Engineer: The target is a DUF61 family protein from Thermoprotei: MSLANLRPDTSEHSRLLNIYRSISLESIIRFIPFIHEFELLDESLARCLIELPHPRKPYELLKMPTIIKKYISGTSLIIELSNMADDYLNEDLSTIMEIGYVNIKIIMSVKGNAVCLQEKLNCKSKDLCDYLGNEFLRALSTITEYKLESSFMG

The starting minibinder is: SIQEKFDKLVELLSEKGLTFIIYQRDDVIVILLPESYDKELIDEVIKEAKEIFPEVKIKRFKRQ

Predicted structure:
């Protein structure tokens, strides 16, 4: 009975899982307008340079080196952006001293017939974190919409 | 709690057999439904979803 559920509900769940797991880190990064430069270290890890208008200094750019990770936790796919660089970044702590820590995590999962995106923000500056989080979440939801459309179109 | 609202919304739409995207940050929940679903079904979903969480935002996406 091995095909106990190759049936509709098993097939749909598997289809949705394949969709969200097919989202590459590079495609996510390319959908985010504030990432100026990036270096893909492997399929789950990237160094990125974020450039935004400085929130408190007119005519200056906020340049923030970050790490973006994509990993599995249980049945969820986690996309995490952080400027806390224990692995790579820190040659220069001036950005962290100036604007504080930034951690944005999006938990992607399939529950029932839903692709779920739940975002957790942990930042010193709420305004900056809200902006980055909105754009990050918007990018992922847009990619998910595209993937779902492509799969759904027969 | 917001998590309870989220879970109830997922359950509601799943029981209707819909495939959808739902995202949440802080106290904001947005449901994205394909425009290919019947308008009557979408209107029913909007009404029932707002009974669970009046502030829920419901948007549609074109497959186009």
């Amino acid at each position: 009975m091995s095909l106990a559920n190759l049936r509709p509900d098993t097939s749909e769940h598997s289809r949705l899982l394949n969709i969200y797991r097919s989202i590459s880190l590079e495609s996510i990064i390319r959908f985010i307008p504030f990432i100026h430069e990036f270096e893909l270290l492997d399929e789950s890890l990237a160094r990125c340079l974020i450039e935004l208008p400085h929130p408190r200094k007119p005519y200056e750019l906020l340049k923030m080196p970050t790490i973006i990770k994509k990993y599995i936790s249980g049945t969820s796919l986690i996309i995490e952006l952080s400027n806390m660089a224990d692995d790579y970044l820190n040659e220069d702590l001036s950005t962290i001293m100036e604007i504080g820590y930034v951690n944005i995590k999006i938990i992607m999962s399939v529950k029932g017939n839903a692709v779920c995106l739940q975002e957790k923000l942990n930042c010193k500056s709420k305004d900056l974190c809200d902006y980055l989080g909105n754009e990050f979440l918007r990018a992922l939801s847009t990619i998910t919409e595209y993937k779902l459309e492509s799969s759904f179109m027969g | 709690s917001i998590q309870e609202k989220f879970d109830k919304l997922v359950e509601l739409l799943s029981e209707k057999g819909l495939t959808f995207i739902i995202y949440q940050r802080d106290d904001v929940i947005v449901i994205l439904l394909p425009e290919s679903y019947d308008k009557e079904l979408i209107d029913e979903v909007i009404k029932e979803a707002k009974e669970i969480f009046p502030e829920v935002k419901i948007k549609r996406f074109k497959r186009q």

Analyst: All structures and binding effects here are predictions; none of these binders has been made or tested.

Engineer: What does L18V+K62L do? Both are in binder loops. L18's backbone hydrogen-bonds to target N113, and K62 only grazes target E149.

Analyst: It ranks lower than the starting design, which remains the working design. V18 loses the hydrogen bond, while L62 stays marginal. Branching close to the backbone may shift the loop at 18, though either mutation could be responsible.

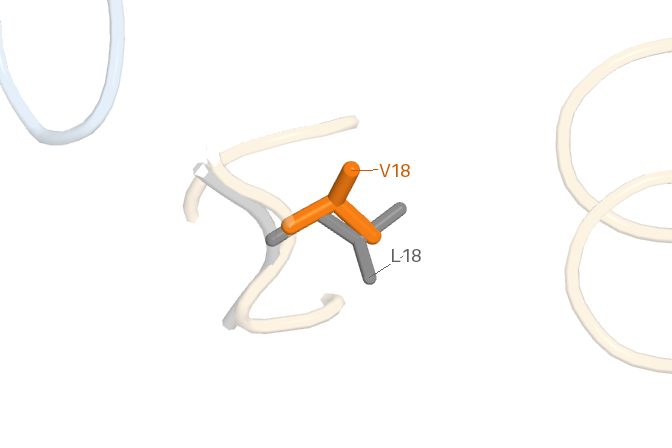
L18V, with no target residue near enough to draw; close-ups show old side chains in gray, new ones in orange and target residues in blue. Throughout, dashed lines are the polar contacts of just the one model drawn; the text goes by what most predictions agree on, which may be fewer bonds.

Engineer: And T19P+I22E? Loop residue T19 hydrogen-bonds to target E12 and touches L148. I22, in the first strand, pairs its backbone with target V115 and L117 and rests against C116.

Analyst: The modelled interaction gets much weaker. P19 loses both contacts, and E22 keeps the pairing but leaves C116. Proline has no hydrogen bond to donate, and glutamate probably suits that nonpolar spot poorly.

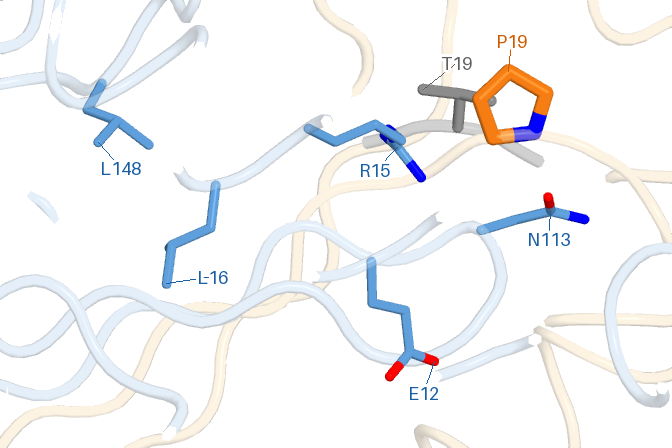
T19P with target E12, R15, L16, N113 and L148.

Engineer: What about Q3K+V10A, in the binder's helix? Q3 hydrogen-bonds to target Q118, and V10 lies against target K111.

Analyst: That mutant comes out behind in the prediction. Both contacts fade, as does binder T19's bond to target E12. Alanine is probably too short, and lysine cannot both donate and accept hydrogen bonds as glutamine does.

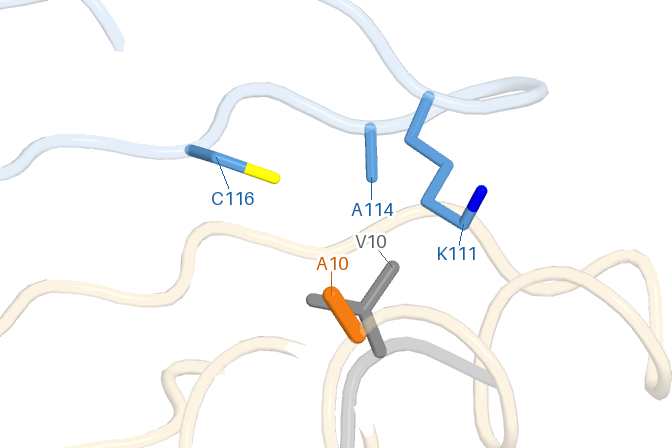
V10A with target K111, A114 and C116.

Engineer: How does L32I fare? L32, in the binder's second strand, leans on target E145.

Analyst: It ranks lower. I32 hardly reaches E145, and binder T19 and R63 lose target L148 and F152, respectively. The two side chains are the same size, so shape seems to matter here.

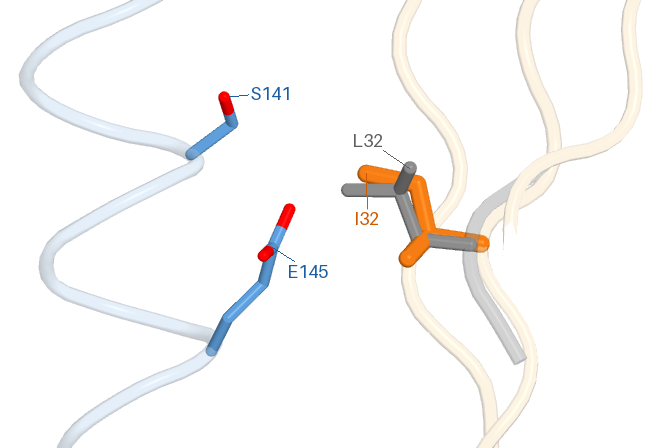
L32I with target S141 and E145.

Engineer: Take I22F+R63I. I22 touches target C116 from the paired strand. R63, in the binder's tail, contacts target E149, F152 and M153, with a backbone hydrogen bond to E149.

Analyst: This falls far behind in the prediction. F22 keeps its contacts and adds target A114, but I63 retains only F152. The loosened tail may be the cost, or the ring may crowd the strand; the pair doesn't separate them.

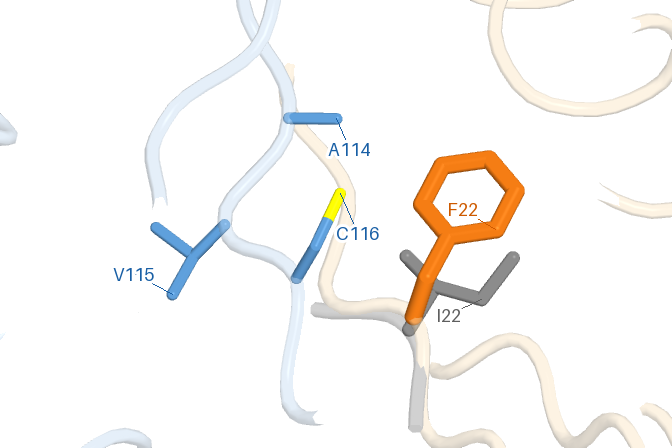
I22F with target A114, V115 and C116.

Engineer: What happens with T19I alone, replacing the threonine that reaches target E12 and L148?

Analyst: The modelled interaction weakens. I19 touches target L148 and F152 but has no hydroxyl for E12. Binder F20 also loses its backbone bond to target N113, and L32 and R63 lose packing. The added nonpolar contact apparently doesn't repay those losses.

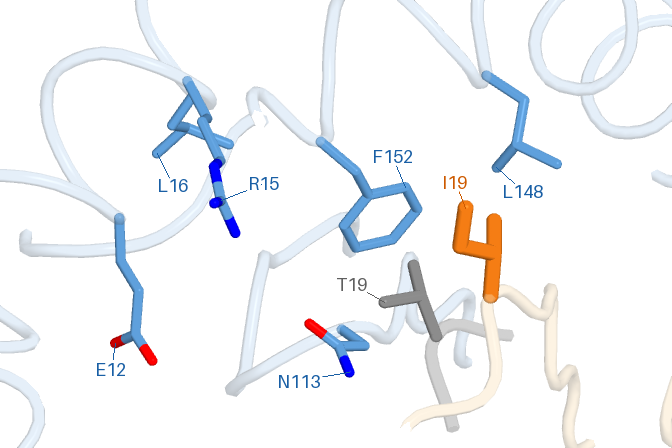
T19I with target E12, R15, L16, N113, L148 and F152.

Engineer: And F20L+R25V, at opposite ends of the first strand? F20 pairs with target N113 and V115 and touches N113 and A114. R25 lies along target E119 and L121, hydrogen-bonding to N134 and the backbone of D130.

Analyst: It ranks higher and becomes the working design. L20 keeps A114 and V115, while binder G17 picks up a backbone bond to N113. V25 gives up the hydrogen bonds but touches E119, L121 and L137. Binder V10 gains target C116 and I21 gains L117, so the smaller side chains may let the binder settle closer.

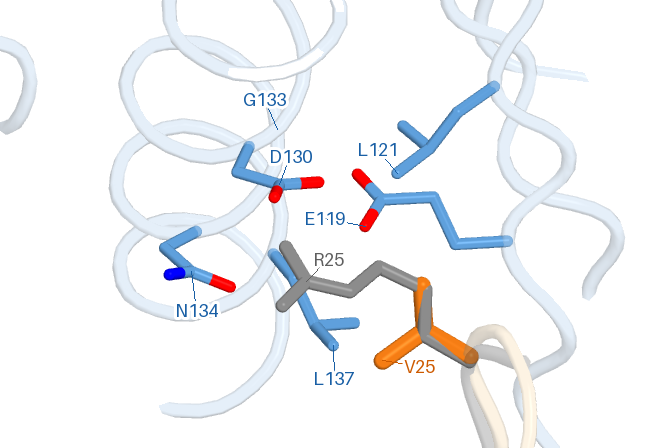
R25V with target E119, L121, D130, G133, N134 and L137.

Engineer: What about Y23L+V25R on that strand? Y23 now touches target L117 and L137, and V25 has the contacts you just named.

Analyst: The modelled interaction gets stronger, and both mutations carry forward. L23 sits against target L117 and S141. R25 touches E119, L121 and N134, regains the D130 backbone bond and now forms a salt bridge with E119. Since this restores the original arginine, the valine isn't needed for the gain over the start. Leucine plausibly fits the partly nonpolar surface between the target's strand and helix.

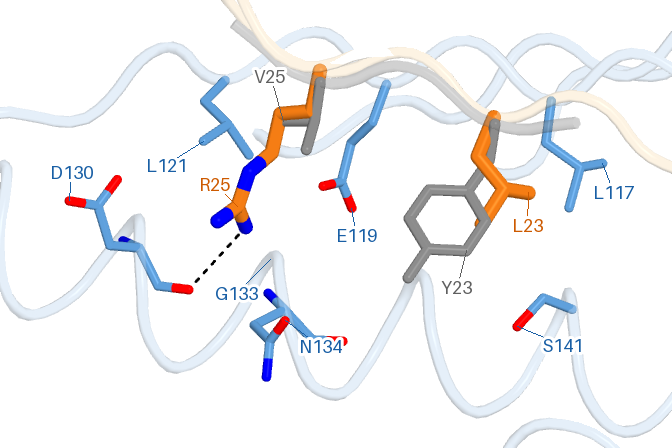
V25R and Y23L with target L117, E119, L121, D130, G133, N134 and S141.

Engineer: How about F6V+I21L? F6, in the helix, covers target C116 and Q118. I21, in the strand, contacts target L117, T144, E145 and L148.

Analyst: It ranks far lower. V6 loses both contacts, and binder Q3 and V10 lose Q118 and C116. L21 shifts toward target V115 and S141, leaving E145 and L148. Valine likely leaves a gap under the binder's helix, though the shift at 21 may also cost.

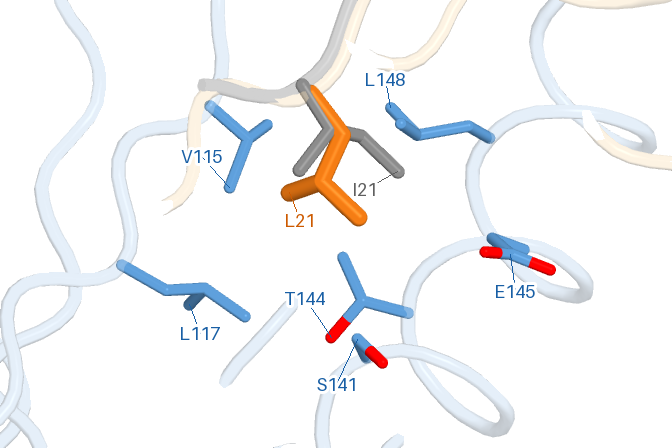
I21L with target V115, L117, S141, T144, E145 and L148.

Engineer: And R25W+P34V? R25 holds the salt bridge to target E119 and the bond to D130. P34, in a binder loop, has no consistent target contact.

Analyst: The mutant comes out far behind, and the prediction can't place it reliably, so there are no contacts to read. Tryptophan cannot form the salt bridge, and removing proline may loosen the loop, but both explanations are guesses.

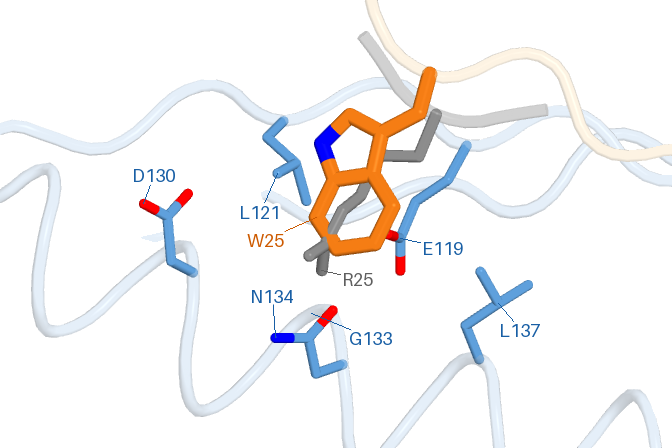
R25W with target E119, L121, D130, G133, N134 and L137.

Engineer: What does Q3H+F6Q do to the helix, where Q3 bonds to target Q118 and F6 covers C116 and Q118?

Analyst: The modelled interaction is weaker. H3 and Q6 only brush the target. Binder D7 gains a salt bridge with target K111, but several other contacts go, including V10's with C116. A flexible amide probably covers this patch less well than a ring.

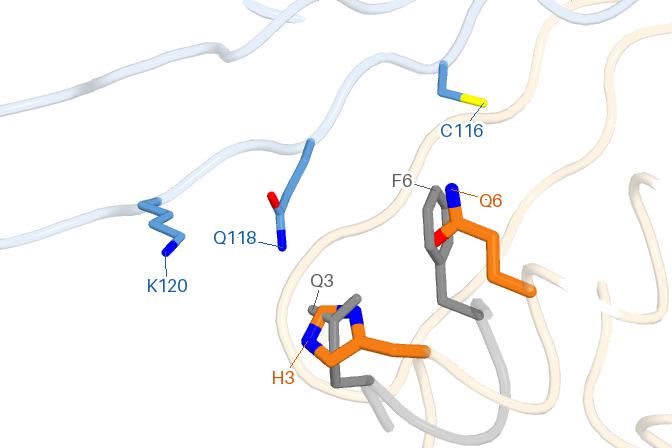
F6Q and Q3H with target C116, Q118 and K120.

Engineer: What about L20I+R25K? L20 touches target A114 and pairs with N113 and V115. R25 bridges to target E119 and bonds to D130's backbone.

Analyst: It ranks lower. I20 loses the N113 bond. K25 moves the salt bridge to D130 and bonds to N134, but leaves L121. Keeping the charge and the hydrophobicity isn't enough, which suggests shape matters at one or both sites.

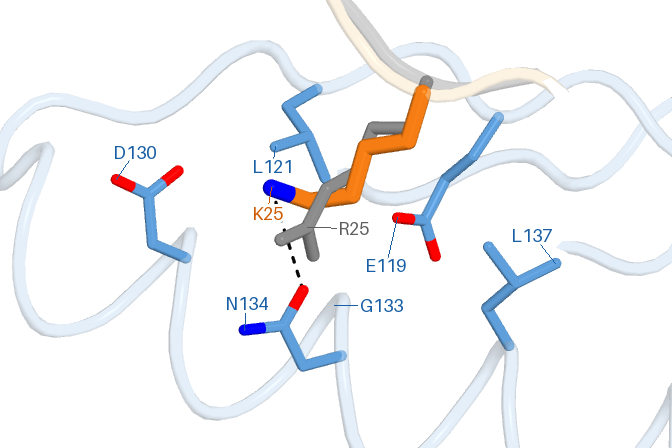
R25K with target E119, L121, D130, G133, N134 and L137.

Engineer: And R25W+L32Y? R25 has those same partners, while L32 by now only skims target S141 and E145.

Analyst: Predicted binding gets much weaker. W25 touches only target L137, and Y32 gains nothing. Binder I21 also loses target L117. Both tryptophan mutants fall far behind, which suggests a poor fit beside the acidic residues, although each carries a second mutation.

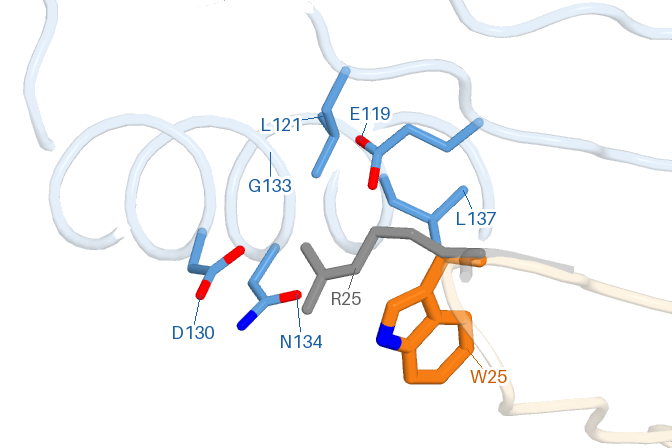
R25W with target E119, L121, D130, G133, N134 and L137.

Engineer: What comes of E35H? E35 is in a binder loop and makes no lasting contact with the target.

Analyst: It comes out ahead in the prediction and becomes the working design. H35 merely grazes target E149. Binder K62 gains a backbone bond to target E145, while R63 loses its contact with E149. Removing a negative charge near these glutamates may ease repulsion; histidine's own contact explains little.

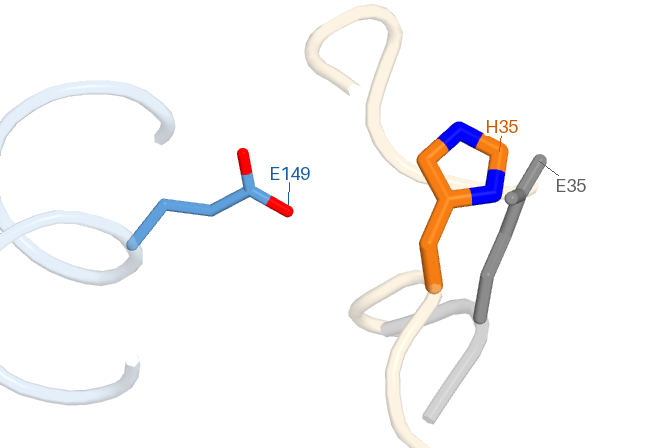
E35H with target E149.

Engineer: How does R25K+P34T do? R25 still engages target E119, L121 and D130, and P34 now rests on target F152.

Analyst: It ranks much lower. K25 keeps the salt bridge and backbone bond and adds N134, but loses L121. T34 trades F152 for E145, while binder F61 loses target L148 and E149, and K62 loses its new bond. That suggests proline helps position the loop and tail, though lysine may share the cost.

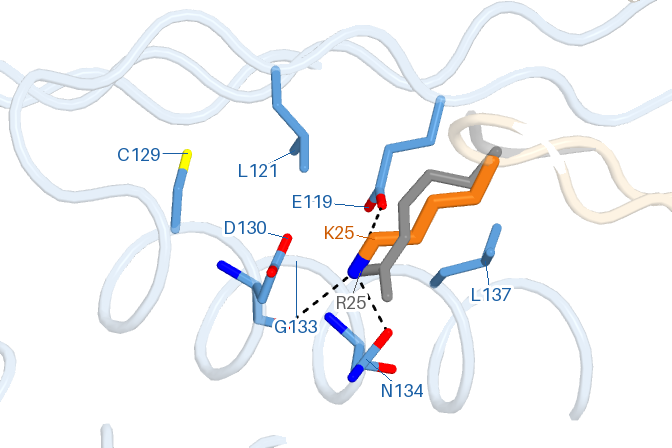
R25K with target E119, L121, C129, D130, G133, N134 and L137.

Engineer: And F6H+E11K, in the helix? F6 covers target C116 and Q118, and E11 just brushes target K111.

Analyst: The ranking is essentially unchanged, so the working design stays. H6 keeps Q118 but loses C116, K11 makes no stable contact, and binder T19 loses target F152. Another flat ring may be adequate at 6, unless the mutations offset each other.

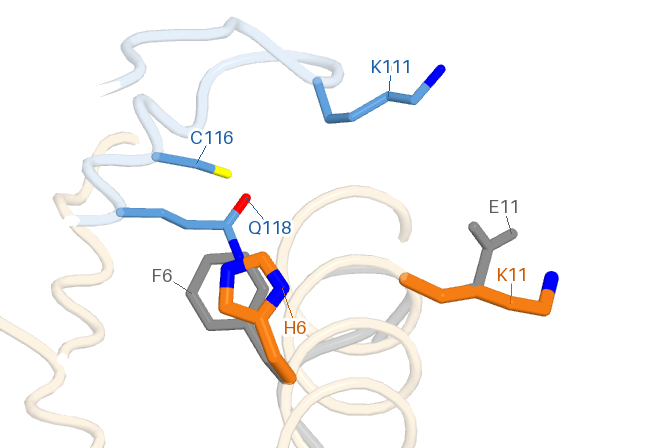
F6H and E11K with target K111, C116 and Q118.

Engineer: Which design is best overall?

Analyst: The one carrying F20L+Y23L+E35H, which ranks far above the start and has a confidently predicted interface: SIQEKFDKLVELLSEKGLTLIILQRDDVIVILLPHSYDKELIDEVIKEAKEIFPEVKIKRFKRQ

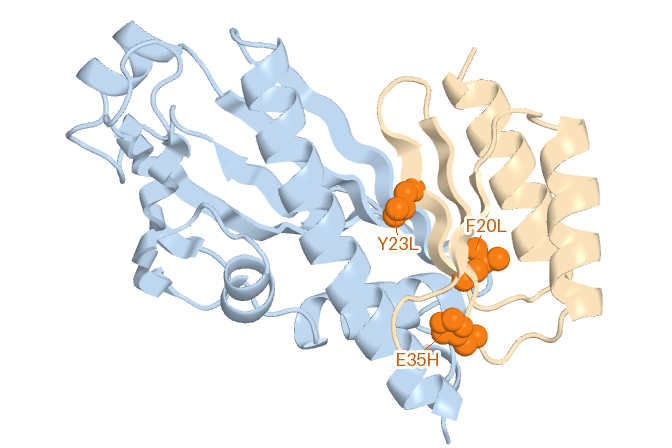
The final complex, with the target in pale blue, the binder in pale orange and side chains that differ from the start as orange spheres.

Engineer: So what does this target want from a binder?

Analyst: The predictions favor a strand, binder positions 20 to 24, whose backbone pairs with target V115, L117 and E119. Its side chains are best medium-sized and nonpolar: leucine at 20 and 23, isoleucine at 21 and 22. Arginine at 25 suits target E119, L121 and D130, although valine also appears in an improved mutant.

On the binder's helix, they favor Q3 for target Q118, a ring at 6, and V10 against K111 and C116. Near the target's helix, they favor T19 and P34 by F152, F61 against E145, L148 and E149, leucine at 32, and histidine over glutamate at 35.

The clearest things to avoid are isoleucine at 19 or 32, each of which ranks lower alone. Proline at 19, glutamate or phenylalanine at 22, lysine or tryptophan at 25, valine or glutamine at 6, and replacing P34 also look unfavorable, but that evidence comes only from paired mutations.